# Minibinder design review: a Bradyrhizobium Rap1a/Tai protein

The target is a Rap1a/Tai family immunity protein from an unclassified Bradyrhizobium.

Target sequence: MLSGGSVRALDANYNTANTLMPGCRLALIPTASNDPFDQGFCMGLVYGIIFNSDACIPTSVTRAQAVRAVVQYIDAQPARIHESFAKLADAAITATWPCKP

Starting binder: MNQEEKRKYFLEKAEKLEKVADSVPYTDPKTRFKKNSIKGFLAFARELFQKQTFSEEKVEEFLKRMEEMYEELEKLAQ

Folding the sequences together gives this model.
């Protein structure tokens, strides 16, 4: 399901944690961030997930902090890295900043 | 607008924003990062609204944010 040369890399087929986590990890390393496409793409994708989320995220939380929470959550669950990145990232955000029980 | 018309309107706006992002020259790392993050945001937004029913409020929130992104890109192009 990887995007090919005839389709832009942004189609829905490019959606598993396996595929997107390397870019997300690099986005968290300041000196490594000289604009590889995957780093910026990951940050924007996580921002969209946060923007859509019903979680109770404090306004002071930075995009980088949210990406770090997503990476840590997914890294703690290696058995699930074949699942949708958006699904796992949403779970990470909700687990990190739950609304009241 | 009905749901299908609102979806088409949203997807057209997303396409226009992505084309604008692609047209901004890669002049520095900060600009390149912004362009690529807009692409990631749009990839999620298209997936979210292309295949699912959605609340009208949520679509309007995304449209407003996309207009802000357009304005941010215009500043970088200057």
């Amino acid at each position: 399901m990887l995007s090919g040369g005839s389709v832009r890399a942004l189609d829905a087929n490019y959606n598993t944690a396996n595929t997107l986590m390397p870019g997300c990890r690099l986005a968290l390393i300041p000196t490594a961030s000289n604009d590889p496409f995957d780093q910026g793409f990951c940050m924007g994708l996580v921002y969209g997930i946060i923007f859509n989320s019903d979680a109770c995220i404090p306004t002071s939380v930075t995009r980088a902090q949210a990406v770090r929470a997503v990476v840590q959550y997914i890294d703690a669950q290696p058995a699930r890295i074949h699942e949708s990145f958006a699904k796992l990232a949403d779970a990470a955000i909700t687990a990190t900043w739950p609304c009241k029980p | 607008m009905n749901q299908e018309e609102k979806r088409k309107y949203f997807l057209e706006k997303a396409e226009k924003l992505e084309k604008v992002a692609d047209s901004v020259p890669y002049t520095d790392p900060k600009t390149r990062f912004k362009k690529n993050s807009i692409k990631g945001f749009l990839a999620f937004a298209r997936e979210l609204f292309q295949k699912q029913t959605f609340s009208e409020e949520k679509v309007e929130e995304f449209l407003k944010r996309m207009e802000e992104m357009y304005e941010e890109l215009e500043k970088l192009a200057q």

All structures and changes in binding described here are computed predictions, not measurements.

## 1. Y26→E and K58→R

Swapping Y26→E and K58→R in the starting binder is predicted to weaken binding sharply. On helix 3, K58 hydrogen-bonds to the backbone of target N52, and arginine still bonds to that residue. Binder S37 gains a hydrogen bond to the backbone of target G40, while loop position 26 makes no lasting contact in either form. These contacts do not explain the loss.

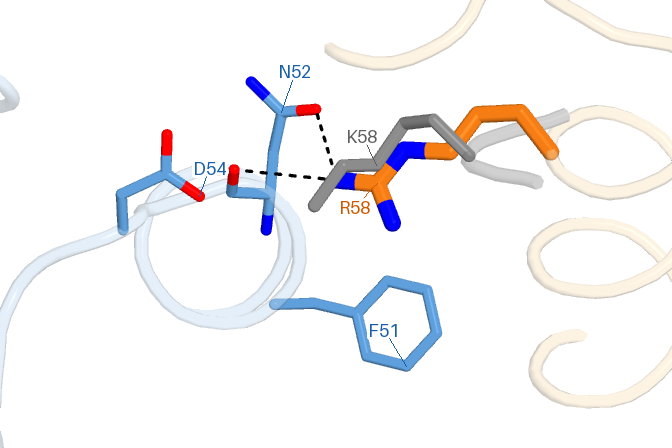
K58→R beside target F51, N52 and D54, with the old side chain gray, the new one orange and target residues blue. Only one of the repeated predictions is pictured each time, with dashes for its possible hydrogen bonds; the discussion ignores those that don't recur across predictions.

## 2. R32→K and E47→L

With R32→K and E47→L, predicted binding is reduced. Both sit on helix 2: position 32 moves from target D35 to P36, and position 47 trades a glancing touch on target N15 for contact with L10. Losing a positive side chain beside acidic D35 may matter, though neither swap is isolated.

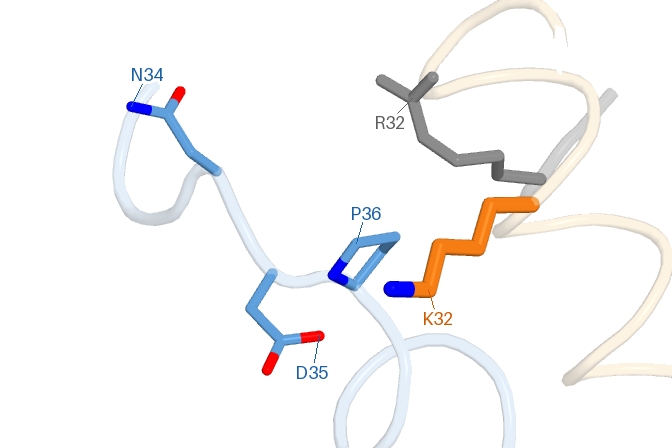
R32→K near target N34, D35 and P36.

## 3. A43→L and R65→N

A43→L with R65→N is predicted to diminish binding greatly. In the starting binder, A43 rests against target F41, while R65 hydrogen-bonds to target Y47 and lies against both Y47 and F51. The variant cannot be placed reliably on the target. Asparagine may be too short to reach those rings, or leucine may crowd its site.

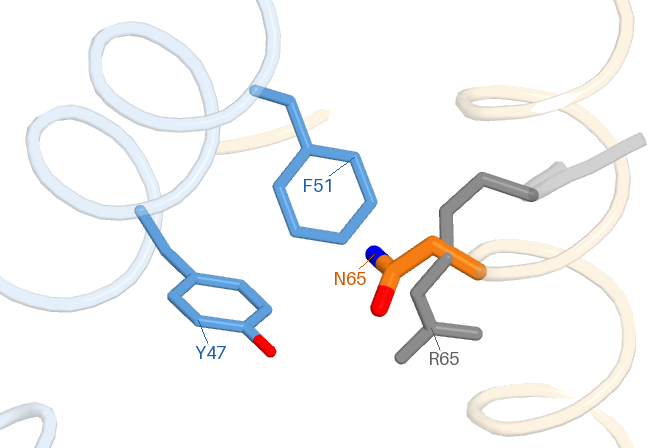
R65→N with target Y47 and F51.

## 4. F44→Q and R65→K

Predicted binding is greatly reduced by F44→Q and R65→K. Binder F44 originally covers target G48, I49, N52 and A86, and no dependable complex emerges after the swaps. Lysine keeps the charge at position 65 but lacks arginine's flat guanidinium group, which suits aromatic neighbours. Either swap could be responsible.

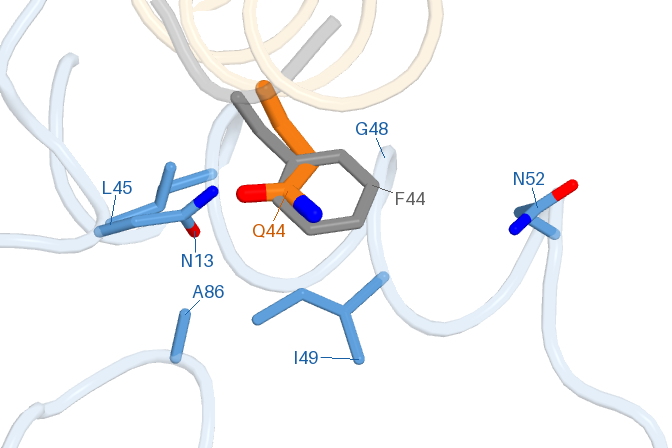
F44→Q among target L45, G48, I49, N52 and A86.

## 5. G40→A and M69→Q

The pair G40→A and M69→Q is predicted to weaken binding severely. Binder G40 grazes target F41, G44 and L45, and binder M69 meets target Y47. The variant's placement is uncertain, but even an added methyl at position 40 might hold the helices apart.

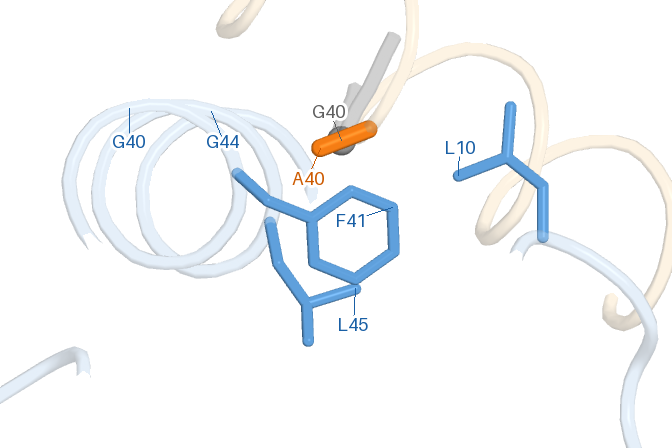
G40→A overlaid on the starting complex, near target F41, G44 and L45.

## 6. N36→S and F41→M

Combining N36→S and F41→M leaves predicted binding much reduced. Binder N36 originally touches target F37 and G40. Binder F41 nestles against target Y47, G48 and F51, with a backbone hydrogen bond to target G44. No convincing arrangement survives, perhaps because flexible methionine replaces a flat ring poorly.

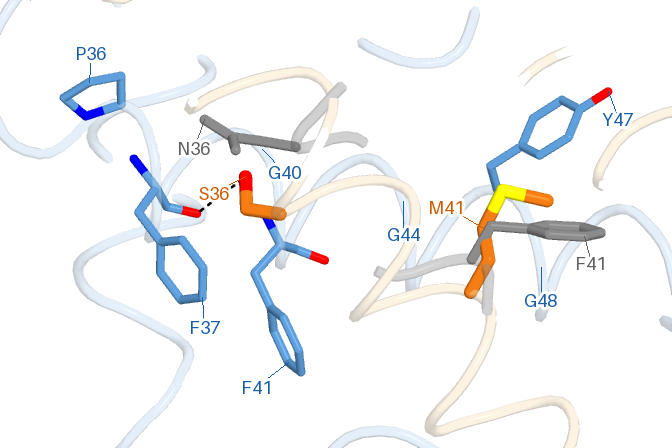
N36→S and F41→M with target F37, G40, G44, Y47 and G48.

## 7. E18→W and F41→Y

E18→W together with F41→Y is predicted to diminish binding steeply. E18, on helix 1, has no persistent target contact, and the variant has no trustworthy docked structure. Tyrosine's hydroxyl may fit badly near target Y47 and F51, although the bulky tryptophan could also contribute.

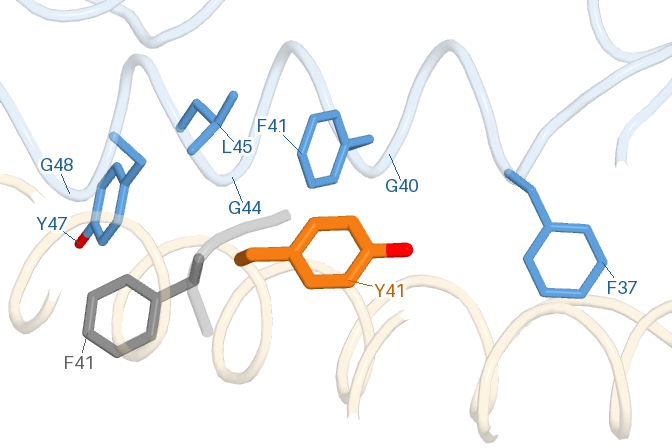
F41→Y near target G44, L45, Y47 and G48.

## 8. A43→M and F44→S

With A43→M and F44→S, predicted binding is strongly reduced. The swaps enlarge the side chain facing target F41 and shrink the one covering target G48 and I49. Crowding or lost hydrophobic burial is plausible, but the new contacts cannot be assigned reliably.

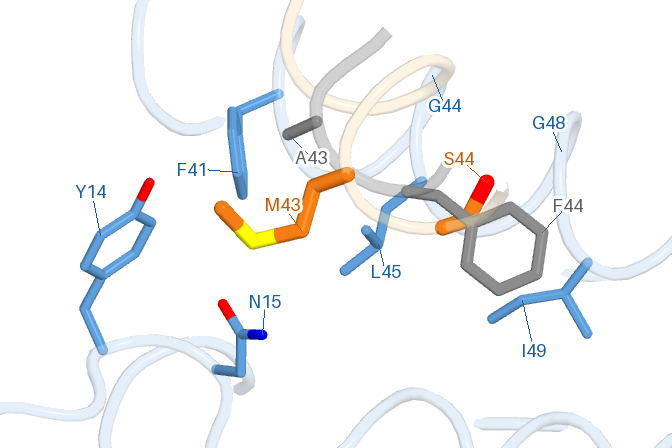
F44→S and A43→M with target F41, L45, G48 and I49.

## 9. F41→I and F62→N

F41→I plus F62→N is predicted to weaken binding drastically. Both original rings contact target F51, and binder F62 also meets target N52. The variant finds no well-defined position, possibly because target F51 loses aromatic partners from helices 2 and 3 at once.

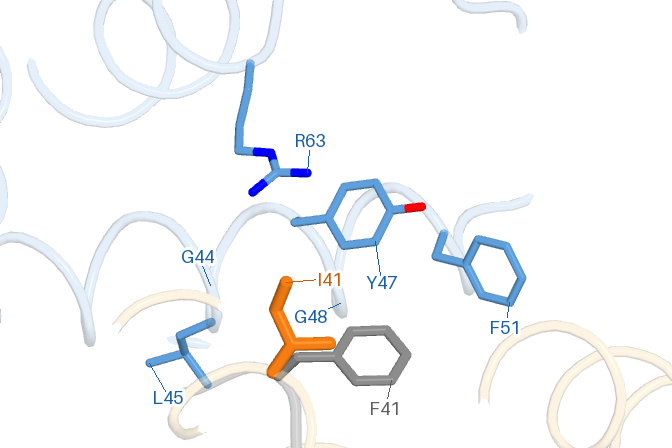
F41→I overlaid on the starting complex, near target Y47, G48 and F51.

## 10. G40→D and F41→M

Predicted binding is heavily reduced with G40→D and F41→M. No reliable complex results. In the starting arrangement, aspartate would push a charge toward hydrophobic target F41 and L45, while methionine would remove the ring beside target Y47. Their effects cannot be separated.

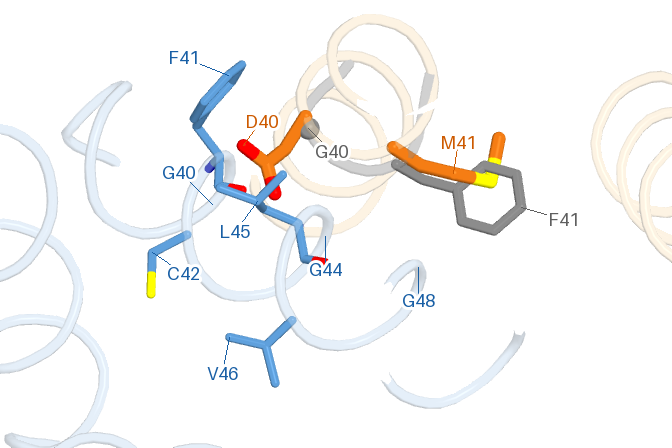
G40→D and F41→M overlaid on the starting complex, near target F41, G44, L45 and G48.

## 11. N36→G and F54→V

N36→G with F54→V is predicted to strengthen binding, and this variant becomes the current lead. Where asparagine pressed against target F37 and G40, glycine only brushes them and target F41. Binder P29 now meets target P36, and binder K35 meets target F37. Binder F41 loses its backbone bond to target G44, and binder M69 leaves target Y47.

Removing the side chain may let the early part of helix 2 settle closer. Loop position 54 makes no regular target contact either way, but could contribute indirectly.

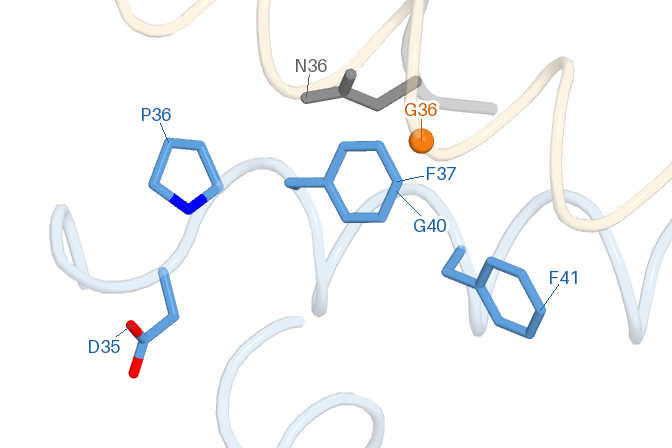
N36→G facing target P36, F37, G40 and F41.

## 12. F33→I and E61→S

Adding F33→I and E61→S to the current lead leaves predicted binding essentially unchanged, so neither is kept. Binder F33 spans target Q39, G40 and M43, whereas isoleucine contacts target P36 and Q39. Serine retains the contact with target F51. Both positions appear to accept smaller side chains.

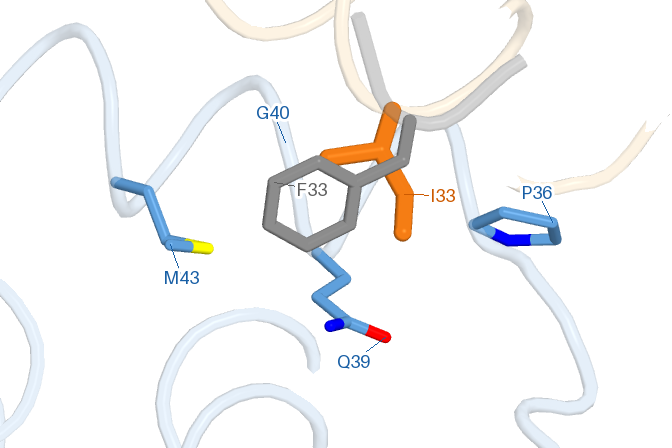
F33→I beside target P36, Q39, G40 and M43.

## 13. A14→L and T53→K

A14→L and T53→K are predicted to boost binding, and both join the current lead. Neither position 14 on helix 1 nor loop position 53 holds a target contact before or after, so direct contacts do not explain the gain. Leucine might stabilise the binder's own fold.

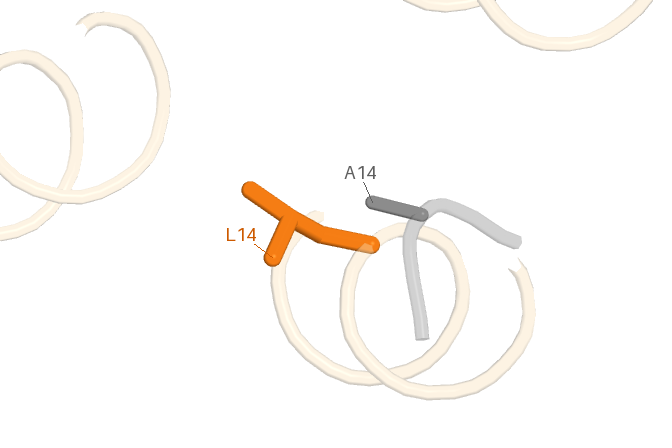
A14→L, with no target residue close enough to draw.

## 14. K35→L and G36→Y

With K35→L and G36→Y, predicted binding is greatly reduced. In the current lead, G36 and S37 make backbone-to-backbone hydrogen bonds with target F41 and G40, respectively. Tyrosine instead lies against target P36, F37 and G40, and the binder shifts. Binder positions 35 and 39 both lose target F37.

Binder S37 exchanges its close backbone pairing for a different hydrogen bond to target G40, and binder F41 regains its bond to target G44. The large ring probably obstructs the approach that glycine allows, though K35→L may share the cost.

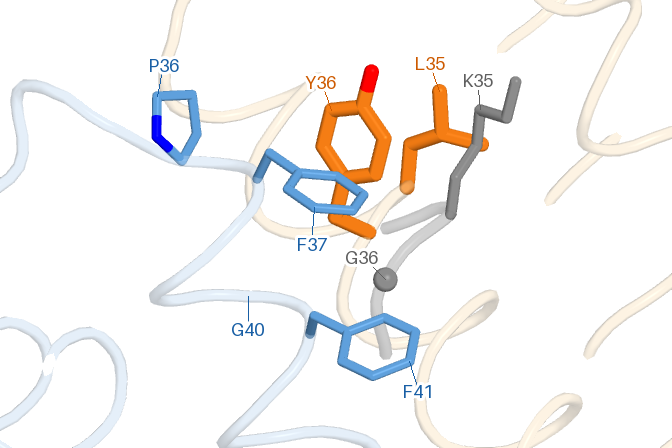
G36→Y and K35→L against target P36, F37, G40 and F41.

## 15. F44→Q and K58→R

F44→Q paired with K58→R leaves predicted binding about the same, and the current lead stands. Glutamine keeps the contacts with target L45, G48 and I49 but loses N52. Arginine bonds to the backbones of target N52 and S53 and forms a salt bridge with target D54. Binder F41 and K53 add backbone hydrogen bonds to target G44 and N52, respectively.

The ring at position 44 is dispensable here. That casts suspicion on R65→K in variant 4, although the backgrounds differ and the new bonds may compensate.

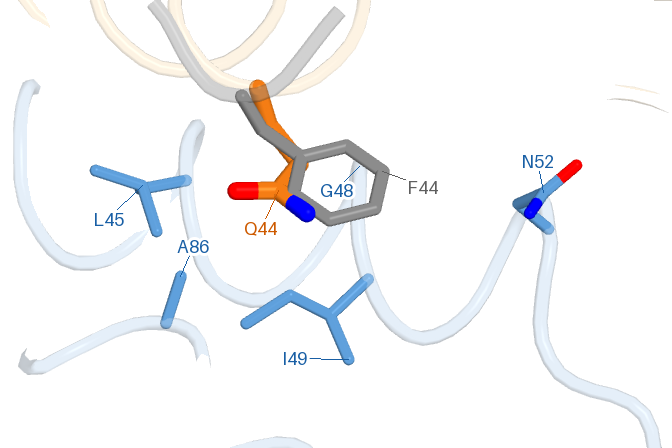
F44→Q with target L45, G48, I49, N52 and A86.

## 16. P29→A and K58→R

Predicted binding is effectively unchanged by P29→A and K58→R, and neither carries forward. Alanine touches target P36 as proline does. Arginine adds a further hydrogen bond to target N52 and a salt bridge to target D54, which may gain little if water competes for these groups.

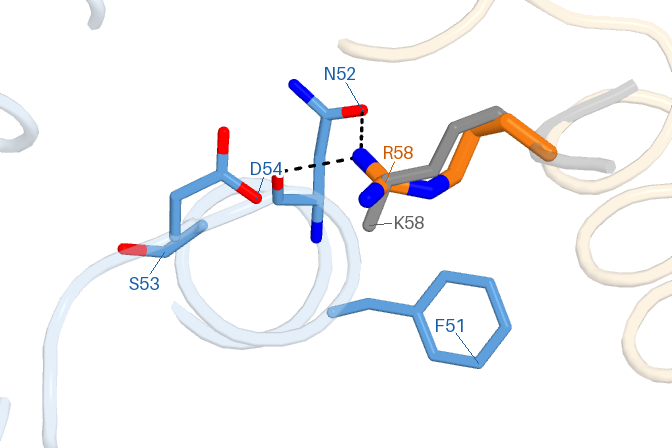
K58→R near target F51, N52, S53 and D54.

## 17. P29→A and K39→L

P29→A with K39→L makes little difference to predicted binding, so the current lead stays. Alanine again meets target P36, and leucine preserves lysine's contacts with target F37 and F41, suggesting that hydrocarbon surface matters more there than charge. Binder G36 loses its backbone bond to target F41, while binder R65 is no longer close to like-charged target R63. These changes may offset each other.

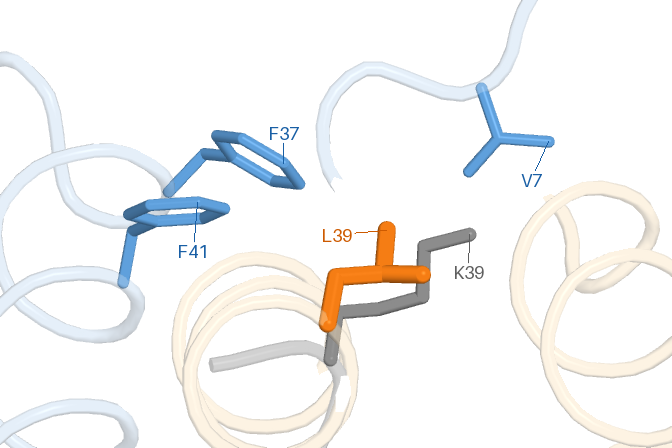
K39→L beside target V7, F37 and F41.

## 18. N2→T and K58→R

With N2→T and K58→R, predicted binding is roughly unchanged, and the swaps are not retained. Loop position 2 has no stable target contact in either form. Arginine keeps the interactions with target N52 and again pairs with target D54, without evident net benefit.

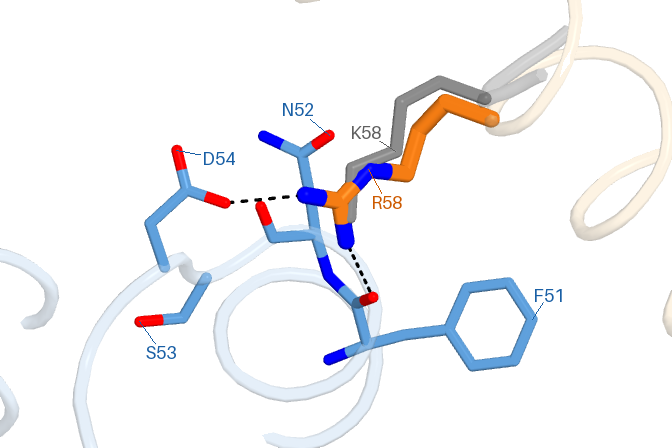
K58→R alongside target F51, N52, S53 and D54.

## The best design and what the target favors

The best design is variant 13, carrying A14→L, N36→G, T53→K and F54→V. Its predicted binding is greatly improved over the start, and its interface is modelled with confidence.

Final sequence: MNQEEKRKYFLEKLEKLEKVADSVPYTDPKTRFKKGSIKGFLAFARELFQKQKVSEEKVEEFLKRMEEMYEELEKLAQ

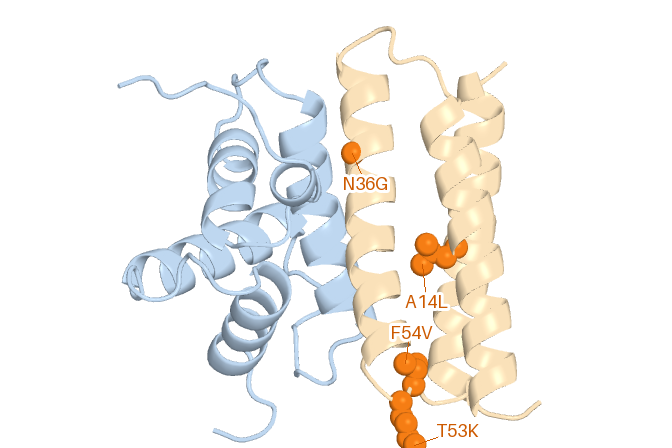
The final complex, with the target pale blue, the binder pale orange and side chains that differ from the start as orange spheres.

The predictions favor laying binder helix 2 close along the target face formed by G40, G44 and G48. Glycine at binder positions 36 and 40 and alanine at 43 appear to leave the necessary room. Around target Y47 and F51, they favor keeping the binder's aromatic F41 and F62 and its long, hydrogen-bonding R65. Every variant pairs swaps, so these individual preferences remain inferences.

Other binder positions seem more permissive: proline or alanine at 29, phenylalanine or isoleucine at 33, lysine or leucine at 39, and glutamate or serine at 61. In the final background, lysine or arginine at 58 serves target N52, and glutamine can replace F44 alongside R58. Binder L14, K53 and V54 are worth retaining, though their roles are unclear.

The predictions argue against adding bulk where the helices meet, placing charge at binder position 40, or stripping away the partners of target Y47 and F51. An extra salt bridge to target D54 is not by itself a reason to expect stronger binding.